Substitutions in an antibody Fv modelled against a DUF2642 domain-containing protein

Target, a DUF2642 domain-containing protein from Bacillales: MNYYQVPYHQQAGTQAVTVYPTDPCVVETLQSIIGQCVVIETTRGRIEGIVQGCKPDHVILMNRNKTFFVRICEIVWIMPD

Starting Fv, numbered sequentially along each chain: VH: QVQLVQSGAEVKKPGSSVKVSCKASGGSFGSQIVSWVRQAPGQGLEWMGWISPRLGQTNYAQKFQGRVIITADESSNTAYMELNSLKSEDTAVYYCAKPPRYKGPSGGPLNGTVLAIWGQGTMVTVSS VL: DIVLTQTPLSLPVSLGDQASISCRSSQSVLEINGESQLHWYLQKPGQSPKLLIYKASNRASGVPDRFSGSGSGTDFTLKISRVEAEDLGVYFCSQSDGDFRTTFGAGTKLELK

Structure prediction before any mutation:
Amino acid sequence: MNYYQVPYHQQAGTQAVTVYPTDPCVVETLQSIIGQCVVIETTRGRIEGIVQGCKPDHVILMNRNKTFFVRICEIVWIMPD
Amino acid sequence: QVQLVQSGAEVKKPGSSVKVSCKASGGSFGSQIVSWVRQAPGQGLEWMGWISPRLGQTNYAQKFQGRVIITADESSNTAYMELNSLKSEDTAVYYCAKPPRYKGPSGGPLNGTVLAIWGQGTMVTVSS
Amino acid sequence: DIVLTQTPLSLPVSLGDQASISCRSSQSVLEINGESQLHWYLQKPGQSPKLLIYKASNRASGVPDRFSGSGSGTDFTLKISRVEAEDLGVYFCSQSDGDFRTTFGAGTKLELK
């Protein structure tokens, strides 16, 4: 969990800036291989499927009659094969 | 680089079946889907279905559901399309097609449904 | 379920003419990251189809600058700024949906007057 505060000395104006971690290059990579079968190592194990779509925080994989929504922050590596 | 080489022309009788092969040469199918498209003489292109050779997963056009069987053997880099209960209307050139190989984030202008690589086509003639 | 309607079905031209081919979809074509999943192919006589334009406006490798694609939603256009003899043949548009199912337009024959 990341908190970002204004580093300045401000008594009455102190504000926190919320920072959202993103992986835009990972998102772009996954979007470029939609329709391709991939192997993804997650922090909890490997998963295989066809990339159906990718949103900023997750990739959608299909494997026959199952759909997986894999959080990008849990991805260790992607092998497009 | 990769070429799709299809089996030779066939002449079939109505009611029979045909099985067309499509072999990846100079490379492999990789992790990509392989699509089958046909073209009757003087007509347009008609998508039949696709297969993931890696997963064995298929998707068929509604028109061919129940008559088409698409299979693949990943180890031999060969996909197959079998069409059953042939009619004269099934006389066509049958193509396999696939996207280009993934070449990394900077090299991939094409996604997995773009048919960049086509086989030479297989003429199937159904006549009495 | 998506039907692609191409117009015209036949387009007679003289060499050097500008040509314009329309592809209209019965439903909005799928967009992924702002890019429509609509593609253009050219089939010359006796040959397999060849990719020209992918994702509405991107030229495939080796395709000359005289080819351009445009459009979004339901209306797409392929233009050839100056037709050459090697451009003659049948042009097909195609679309693919989220299950990677594909449909093709009926084709537009580009031919000499």
């Amino acid at each position: 969990m990341n908190y970002y505060q204004v580093p300045y000395h401000q008594q009455a104006g102190t504000q926190a800036v919320t920072v959202y971690p993103t992986d835009p290059c990972v998102v772009e990579t996954l979007q470029s291989i939609i329709g391709q079968c991939v192997v993804i190592e997650t922090t909890r194990g490997r998963i295989e499927g066809i990339v159906q779509g990718c949103k900023p925080d997750h990739v959608i994989l299909m494997n026959r009659n199952k759909t997986f929504f894999v959080r990008i922050c849990e991805i260790v590596w992607i092998m497009p094969d | 680089q990769v070429q799709l080489v299809q089996s030779g022309a066939e002449v079939k009788k109505p009611g029979s079946s045909v099985k067309v092969s499509c072999k990846a040469s100079g490379g492999s199918f990789g992790s990509q889907i392989v699509s089958w498209v046909r073209q009757a003489p003087g007509q347009g292109l008609e998508w039949m279905g696709w297969i993931s050779p890696r997963l064995g997963q298929t998707n068929y056009a509604q028109k061919f559901q129940g008559r088409v069987i698409i299979t693949a053997d990943e180890s031999s880099n060969t996909a197959y399309m079998e069409l059953n209960s042939l009619k004269s209307e099934d006389t066509a050139v049958y193509y396999c097609a696939k996207p280009p190989r993934y070449k990394g984030p900077s090299g991939g202008p094409l996604n997995g449904t773009v048919l960049a690589i086509w086989g030479q086509g297989t003429m199937v003639t159904v006549s009495s | 379920d998506i039907v692609l309607t191409q117009t015209p079905l036949s387009l007679p031209v003289s060499l050097g003419d500008q040509a314009s081919i329309s592809c209209r979809s019965s439903q909005s074509v799928l967009e992924i990251n702002g890019e429509s999943q609509l593609h253009w192919y050219l089939q010359k006589p006796g040959q397999s189809p060849k990719l020209l334009i992918y994702k509405a406006s991107n030229r495939a490798s080796g395709v000359p600058d005289r080819f351009s694609g445009s459009g979004s939603g339901t209306d797409f256009t392929l233009k050839i700024s100056r037709v050459e003899a090697e451009d003659l043949g049948v042009y097909f548009c195609s679309q693919s949906d989220g299950d990677f199912r594909t449909t093709f337009g009926a084709g537009t024959k580009l031919e000499l007057k």

All structures and outcomes here were computed, and none was measured in an assay.

1. Heavy-chain Y102W, in CDR-H3, gave a better predicted binder than the starting Fv. The tyrosine had packed against target I33 and P80. Tryptophan kept both, reached T29 and Q36, and hydrogen-bonded to S32. Its larger ring system probably covered more of this patch beside the target's helix. This became the working design.

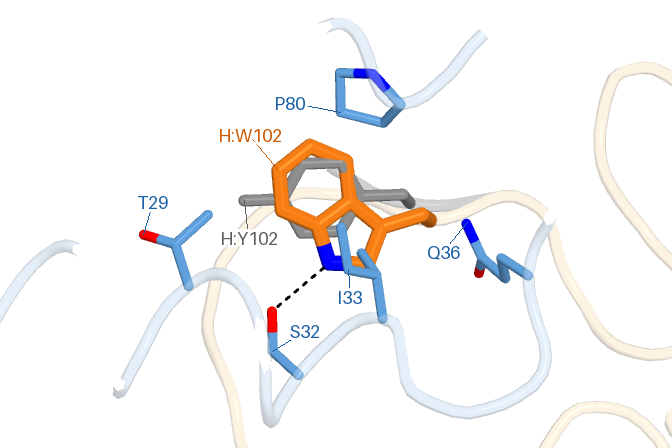
Heavy-chain Y102W, with the old side chain gray, the new one orange, and target T29, S32, I33, Q36 and P80 blue. Throughout, dashed lines are the polar contacts of just the one model drawn; only those that persist from model to model count as bonds in the text.

2. Heavy-chain S52D and Q57V with light-chain G98V were expected to lower affinity greatly. No reliable pose emerged. In CDR-H2, S52 had grazed target C37 and I50, and Q57 had hydrogen-bonded to the R64 backbone; in CDR-L3, the G98 backbone had bonded to target Q52. A charge near a nonpolar surface or the loss of the glutamine amide may have been costly, but the effects could not be separated.

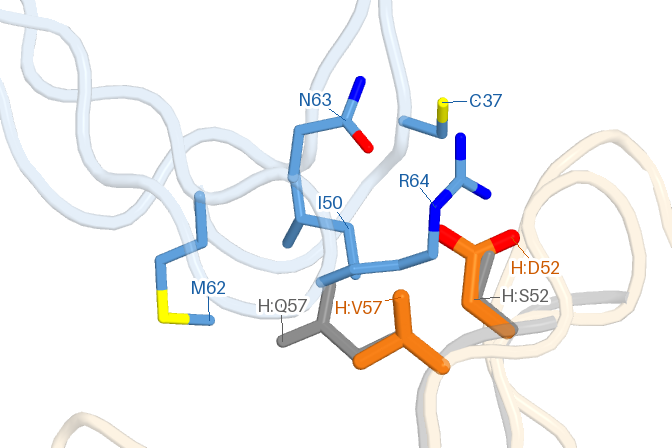
Heavy-chain S52D and Q57V, overlaid on the earlier pose, with target C37, I50 and R64.

3. With heavy-chain Q57N, the modelled Fv gripped the target less well. Asparagine preserved the packing and hydrogen bond at target R64 and added contact with I50, but light-chain N33 lost its bond to target Q31. The shorter side chain may have shifted the Fv slightly. Glutamine was kept.

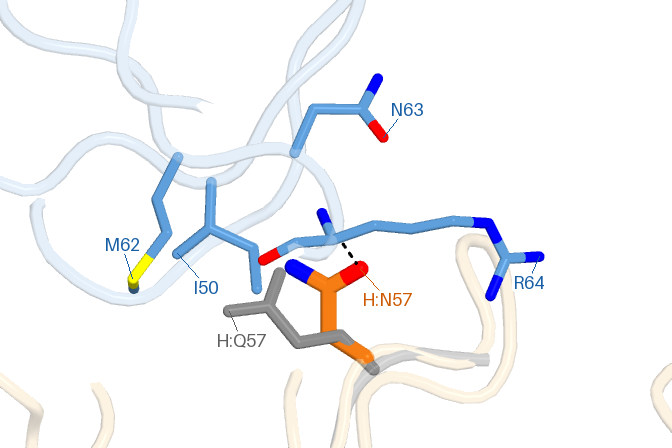
Heavy-chain Q57N with target I50, M62, N63 and R64.

4. Heavy-chain Q32A with light-chain F100R was predicted to bind far more loosely than the working design. The complex could not be placed with confidence. Q32, in CDR-H1, had hydrogen-bonded to target Q36, which an alanine side chain cannot do. F100, in CDR-L3, had lain against target I34, G35, I50, Q52 and M62, a largely nonpolar surface likely to suit arginine poorly.

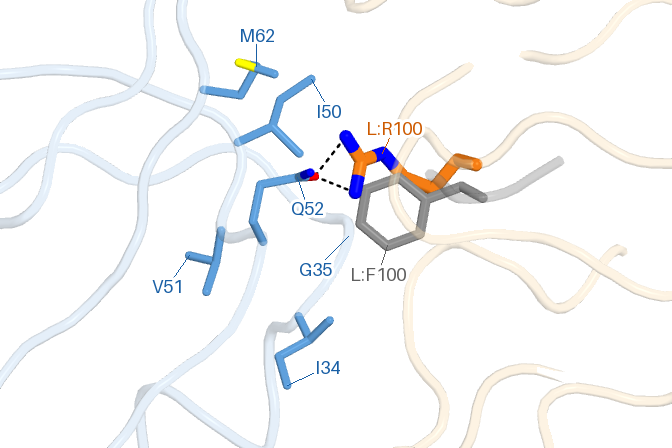
Light-chain F100R with target I34, G35, I50 and M62.

5. Carrying heavy-chain L55W and P109R and light-chain F100D, the Fv was probably a much weaker binder, according to the prediction. It had no dependable pose. L55, in CDR-H2, had nestled among target C37, E48, G49, I50 and N63, whereas P109, in CDR-H3, had only brushed S32. Tryptophan may have crowded the leucine's site, and aspartate brought charge to the nonpolar surface under F100.

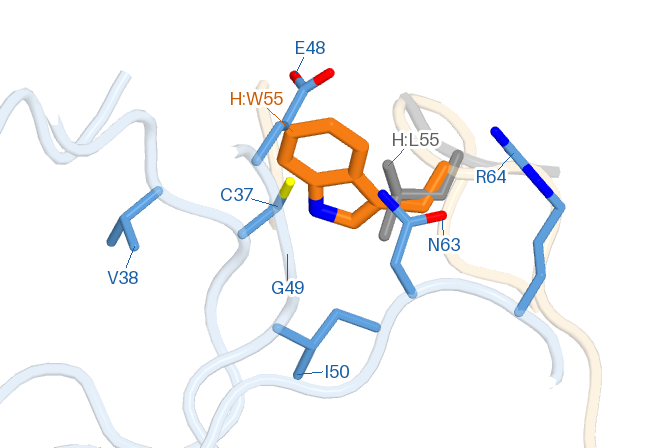
Heavy-chain L55W, overlaid on the earlier pose, with target C37, E48, G49, I50 and N63.

6. Heavy-chain L110V, in CDR-H3, gave essentially no change in predicted binding. Leucine had made no lasting contact, and valine only skimmed target S32 and I33, consistent with a peripheral position. Heavy-chain S31 lost its hydrogen bond to the target C37 backbone at no evident cost. The substitution was not retained.

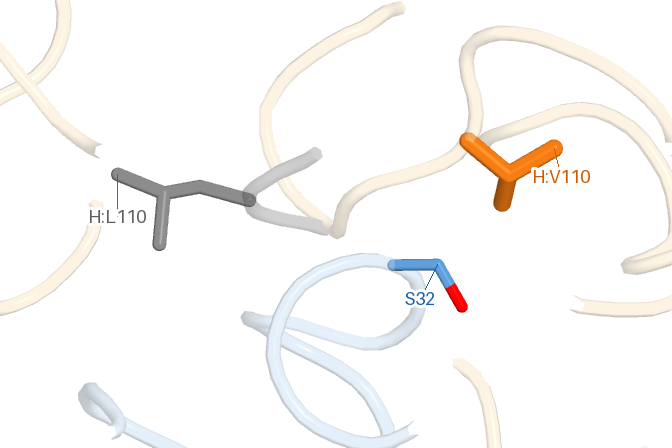
Heavy-chain L110V, with the earlier Fv overlaid on the new pose, near target S32.

7. Heavy-chain L55W and W102L with light-chain F100Y were expected to reduce affinity sharply. The model settled on no convincing pose. All were well-packed positions: L55 against target C37 and I50, W102 against the helix, and F100 against I34 and M62. Leucine could not supply the indole's breadth or hydrogen bond, although either accompanying substitution might also have been responsible.

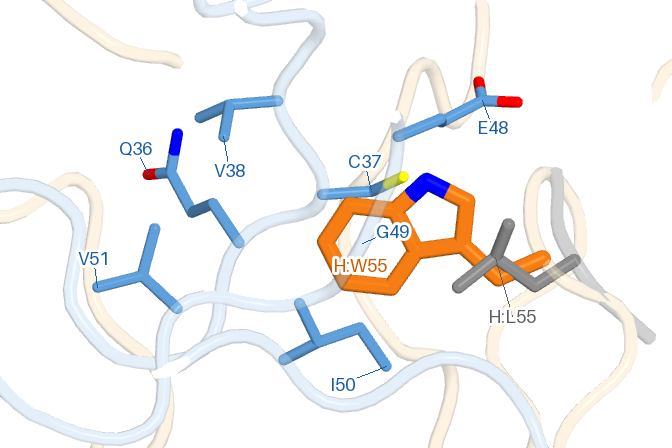
Heavy-chain L55W, overlaid on the earlier pose, with target C37, E48, G49 and I50.

8. With heavy-chain P105K and G108Q, both in CDR-H3, the predicted grip was worse. Proline had rested on target T29, and lysine made no persistent contact; position 108 had none before or after. Heavy-chain S31 gained a hydrogen bond to target Q36, but lost proline packing or an altered loop shape may have outweighed it.

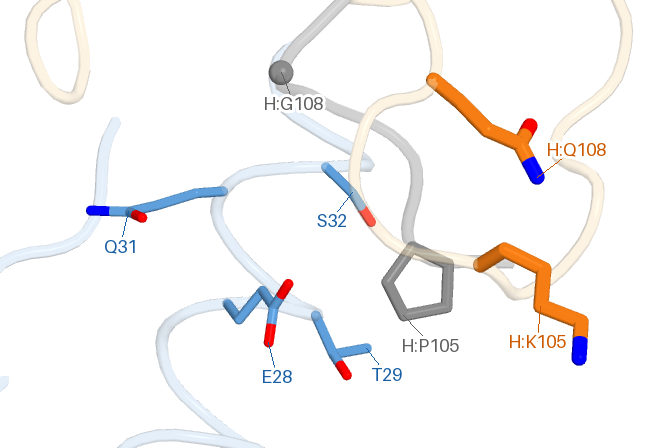
Heavy-chain P105K and G108Q with target E28, T29, Q31 and S32.

9. Heavy-chain G30S with L110P was predicted to bind more tightly and became the working design. In CDR-H1, serine added a faint contact with target Q36 to glycine's faint one with D81. Position 110 stayed clear of the target, and heavy-chain S31 lost its bond to the target C37 backbone. These contacts did not explain the gain, though both substitutions could have stiffened their loops.

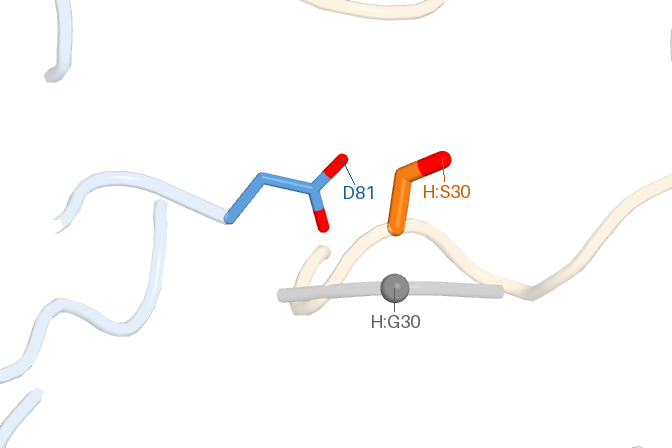
Heavy-chain G30S with target D81.

10. Carrying heavy-chain L55V and G112D and light-chain F100A, the Fv was modelled as a far weaker binder. Its placement was uncertain. Valine and alanine offered less surface to the sites on either side of target I50. Aspartate introduced bulk and charge where G112, in CDR-H3, had lightly touched target I34 and G35. Any of these might have contributed.

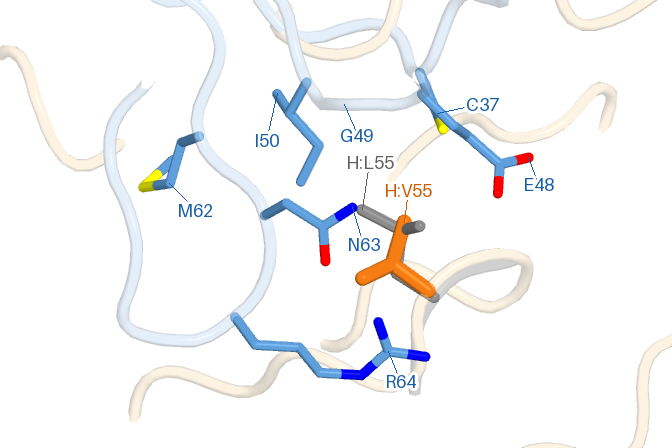
Heavy-chain L55V, overlaid on the earlier pose, with target C37, G49, I50 and N63.

11. Heavy-chain W102Y with light-chain G98E gave a worse predicted binder. Tyrosine kept contact with target I33 but lost the packing on T29 and P80 and the hydrogen bonding to S32. Glutamate preserved the backbone bond from position 98 to target Q52. Together with design 1, this pointed to the loss of tryptophan as the likelier cause.

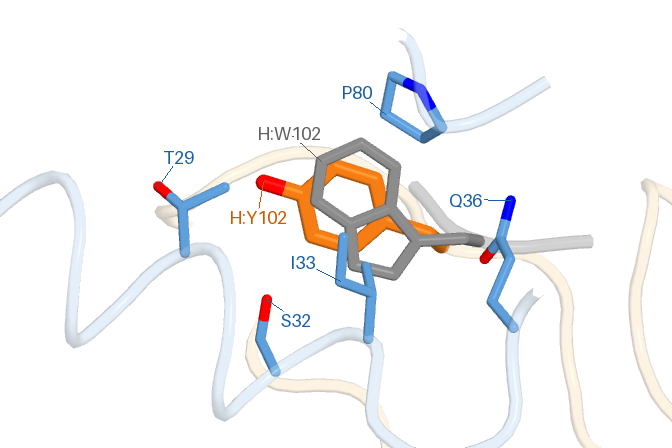
Heavy-chain W102Y with target T29, S32, I33 and P80.

12. Heavy-chain W102E, P105S and N111Q, all in CDR-H3, were expected to lower affinity greatly. Glutamate merely grazed target Q36 in place of tryptophan's broad contact, serine lost proline's contact with T29, and glutamine lacked asparagine's hydrogen bond to the S32 backbone. The loop had apparently given up most of its hold on the helix.

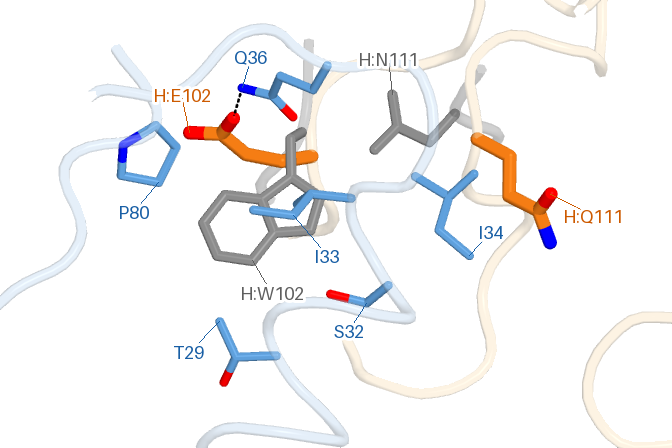
Heavy-chain W102E and N111Q with target T29, S32, I33 and P80.

13. With heavy-chain N111G, the modelled Fv gripped the target about as well as before. Glycine lost the bond to the target S32 backbone and only brushed S32 and I34. That bond therefore seemed dispensable, shifting suspicion in design 12 toward heavy-chain positions 102 and 105. The working design was unchanged.

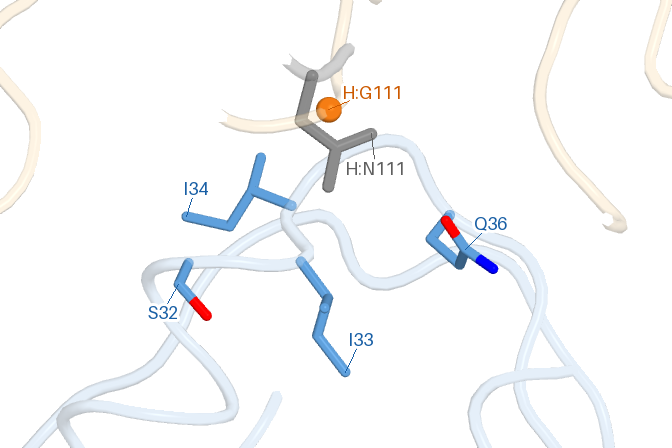
Heavy-chain N111G with target S32, I33 and I34.

14. Heavy-chain S30Y, I33L and K103Q together were predicted to bind more tightly, and all were carried forward. In CDR-H1, Y30 packed against target D81 and bonded through its backbone to Q36, firming up serine's slight contacts. L33 packed against target I50, which isoleucine had scarcely reached. Position 103, in CDR-H3, remained out of contact, and heavy-chain R54 lost packing against target E48. A closer CDR-H1 fit was a plausible explanation, but no substitution was tested alone.

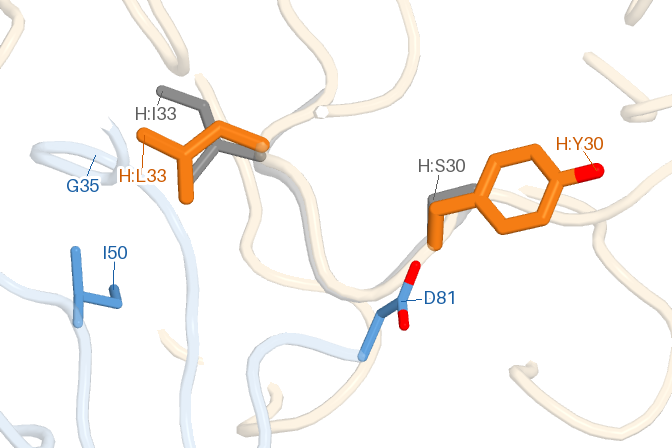
Heavy-chain S30Y and I33L with target G35, I50 and D81.

15. Carrying heavy-chain R101I and light-chain F100Y, the Fv was predicted to be a much weaker binder. Isoleucine, in CDR-H3, lost arginine's salt bridge to target D81. Tyrosine hydrogen-bonded to the backbone of target G35 and V51 and met Q52, but left M62. New bonds from heavy-chain S31 to target D81 and light-chain N33 to target Q31 did not compensate. Either the missing charge pair or the cost of burying a hydroxyl could have mattered.

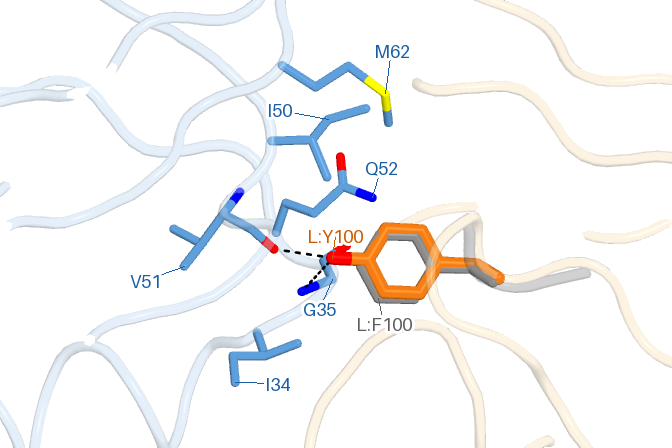
Light-chain F100Y with target I34, G35, I50, V51, Q52 and M62.

16. Heavy-chain L55Q with P105T gave a far worse predicted binder. Glutamine kept target C37 and hydrogen-bonded to N63, but lost the packing on E48, G49 and I50 and the backbone bond to R64. Threonine lost proline's contacts with target E28 and T29. Heavy-chain R101 also lost its salt bridge to target D81, although heavy-chain S31 gained a bond there. The new polar contacts seemed a poor exchange for close packing.

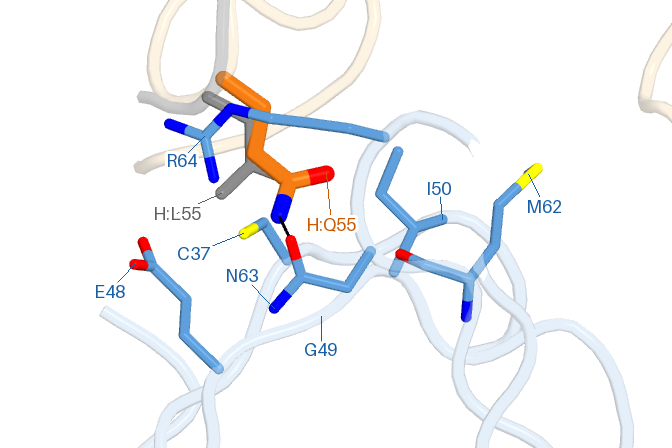
Heavy-chain L55Q with target C37, E48, G49, I50, N63 and R64.

Design 14 was the best overall, with a confidently modelled interface and far better predicted binding than the start. It carried heavy-chain G30Y, I33L, Y102W, K103Q and L110P.

Final Fv: VH: QVQLVQSGAEVKKPGSSVKVSCKASGGSFYSQLVSWVRQAPGQGLEWMGWISPRLGQTNYAQKFQGRVIITADESSNTAYMELNSLKSEDTAVYYCAKPPRWQGPSGGPPNGTVLAIWGQGTMVTVSS VL: DIVLTQTPLSLPVSLGDQASISCRSSQSVLEINGESQLHWYLQKPGQSPKLLIYKASNRASGVPDRFSGSGSGTDFTLKISRVEAEDLGVYFCSQSDGDFRTTFGAGTKLELK

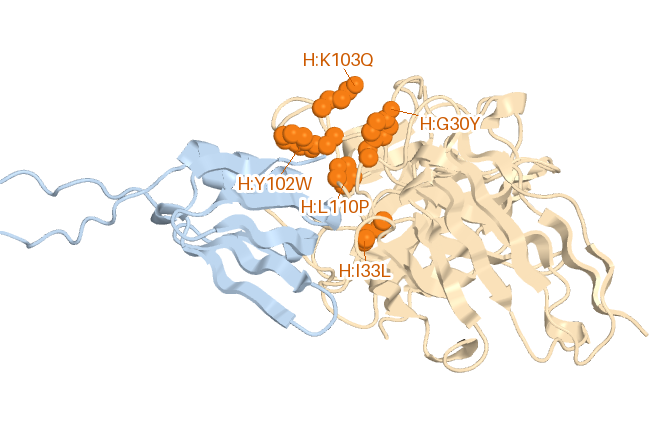
The final complex, with the target pale blue, the Fv pale orange, and side chains differing from the start as orange spheres.

The predictions favored nonpolar side chains around target I50: heavy-chain L33, W50 and L55, and light-chain F100. At the target's helix they favored a large aromatic at heavy-chain 102, where tryptophan was the only gain traced to a single substitution, with proline at 105.

Polar groups surrounded this packing. Heavy-chain R54 and R101 paired with target E48 and D81, heavy-chain Y30, S31 and Q32 bonded along target Q36 and C37, and light-chain G98 and D99 bonded to target Q52. Facing target R64, heavy-chain 57 did better with glutamine than asparagine. Heavy-chain 110 and 111 tolerated the single substitutions tried.

The predictions argued against shrinking heavy-chain W102 or trading packing for extra hydrogen bonds. Every design that replaced heavy-chain L55, R101 or P105, or light-chain F100, also fared worse, although each of those replacements came with other substitutions.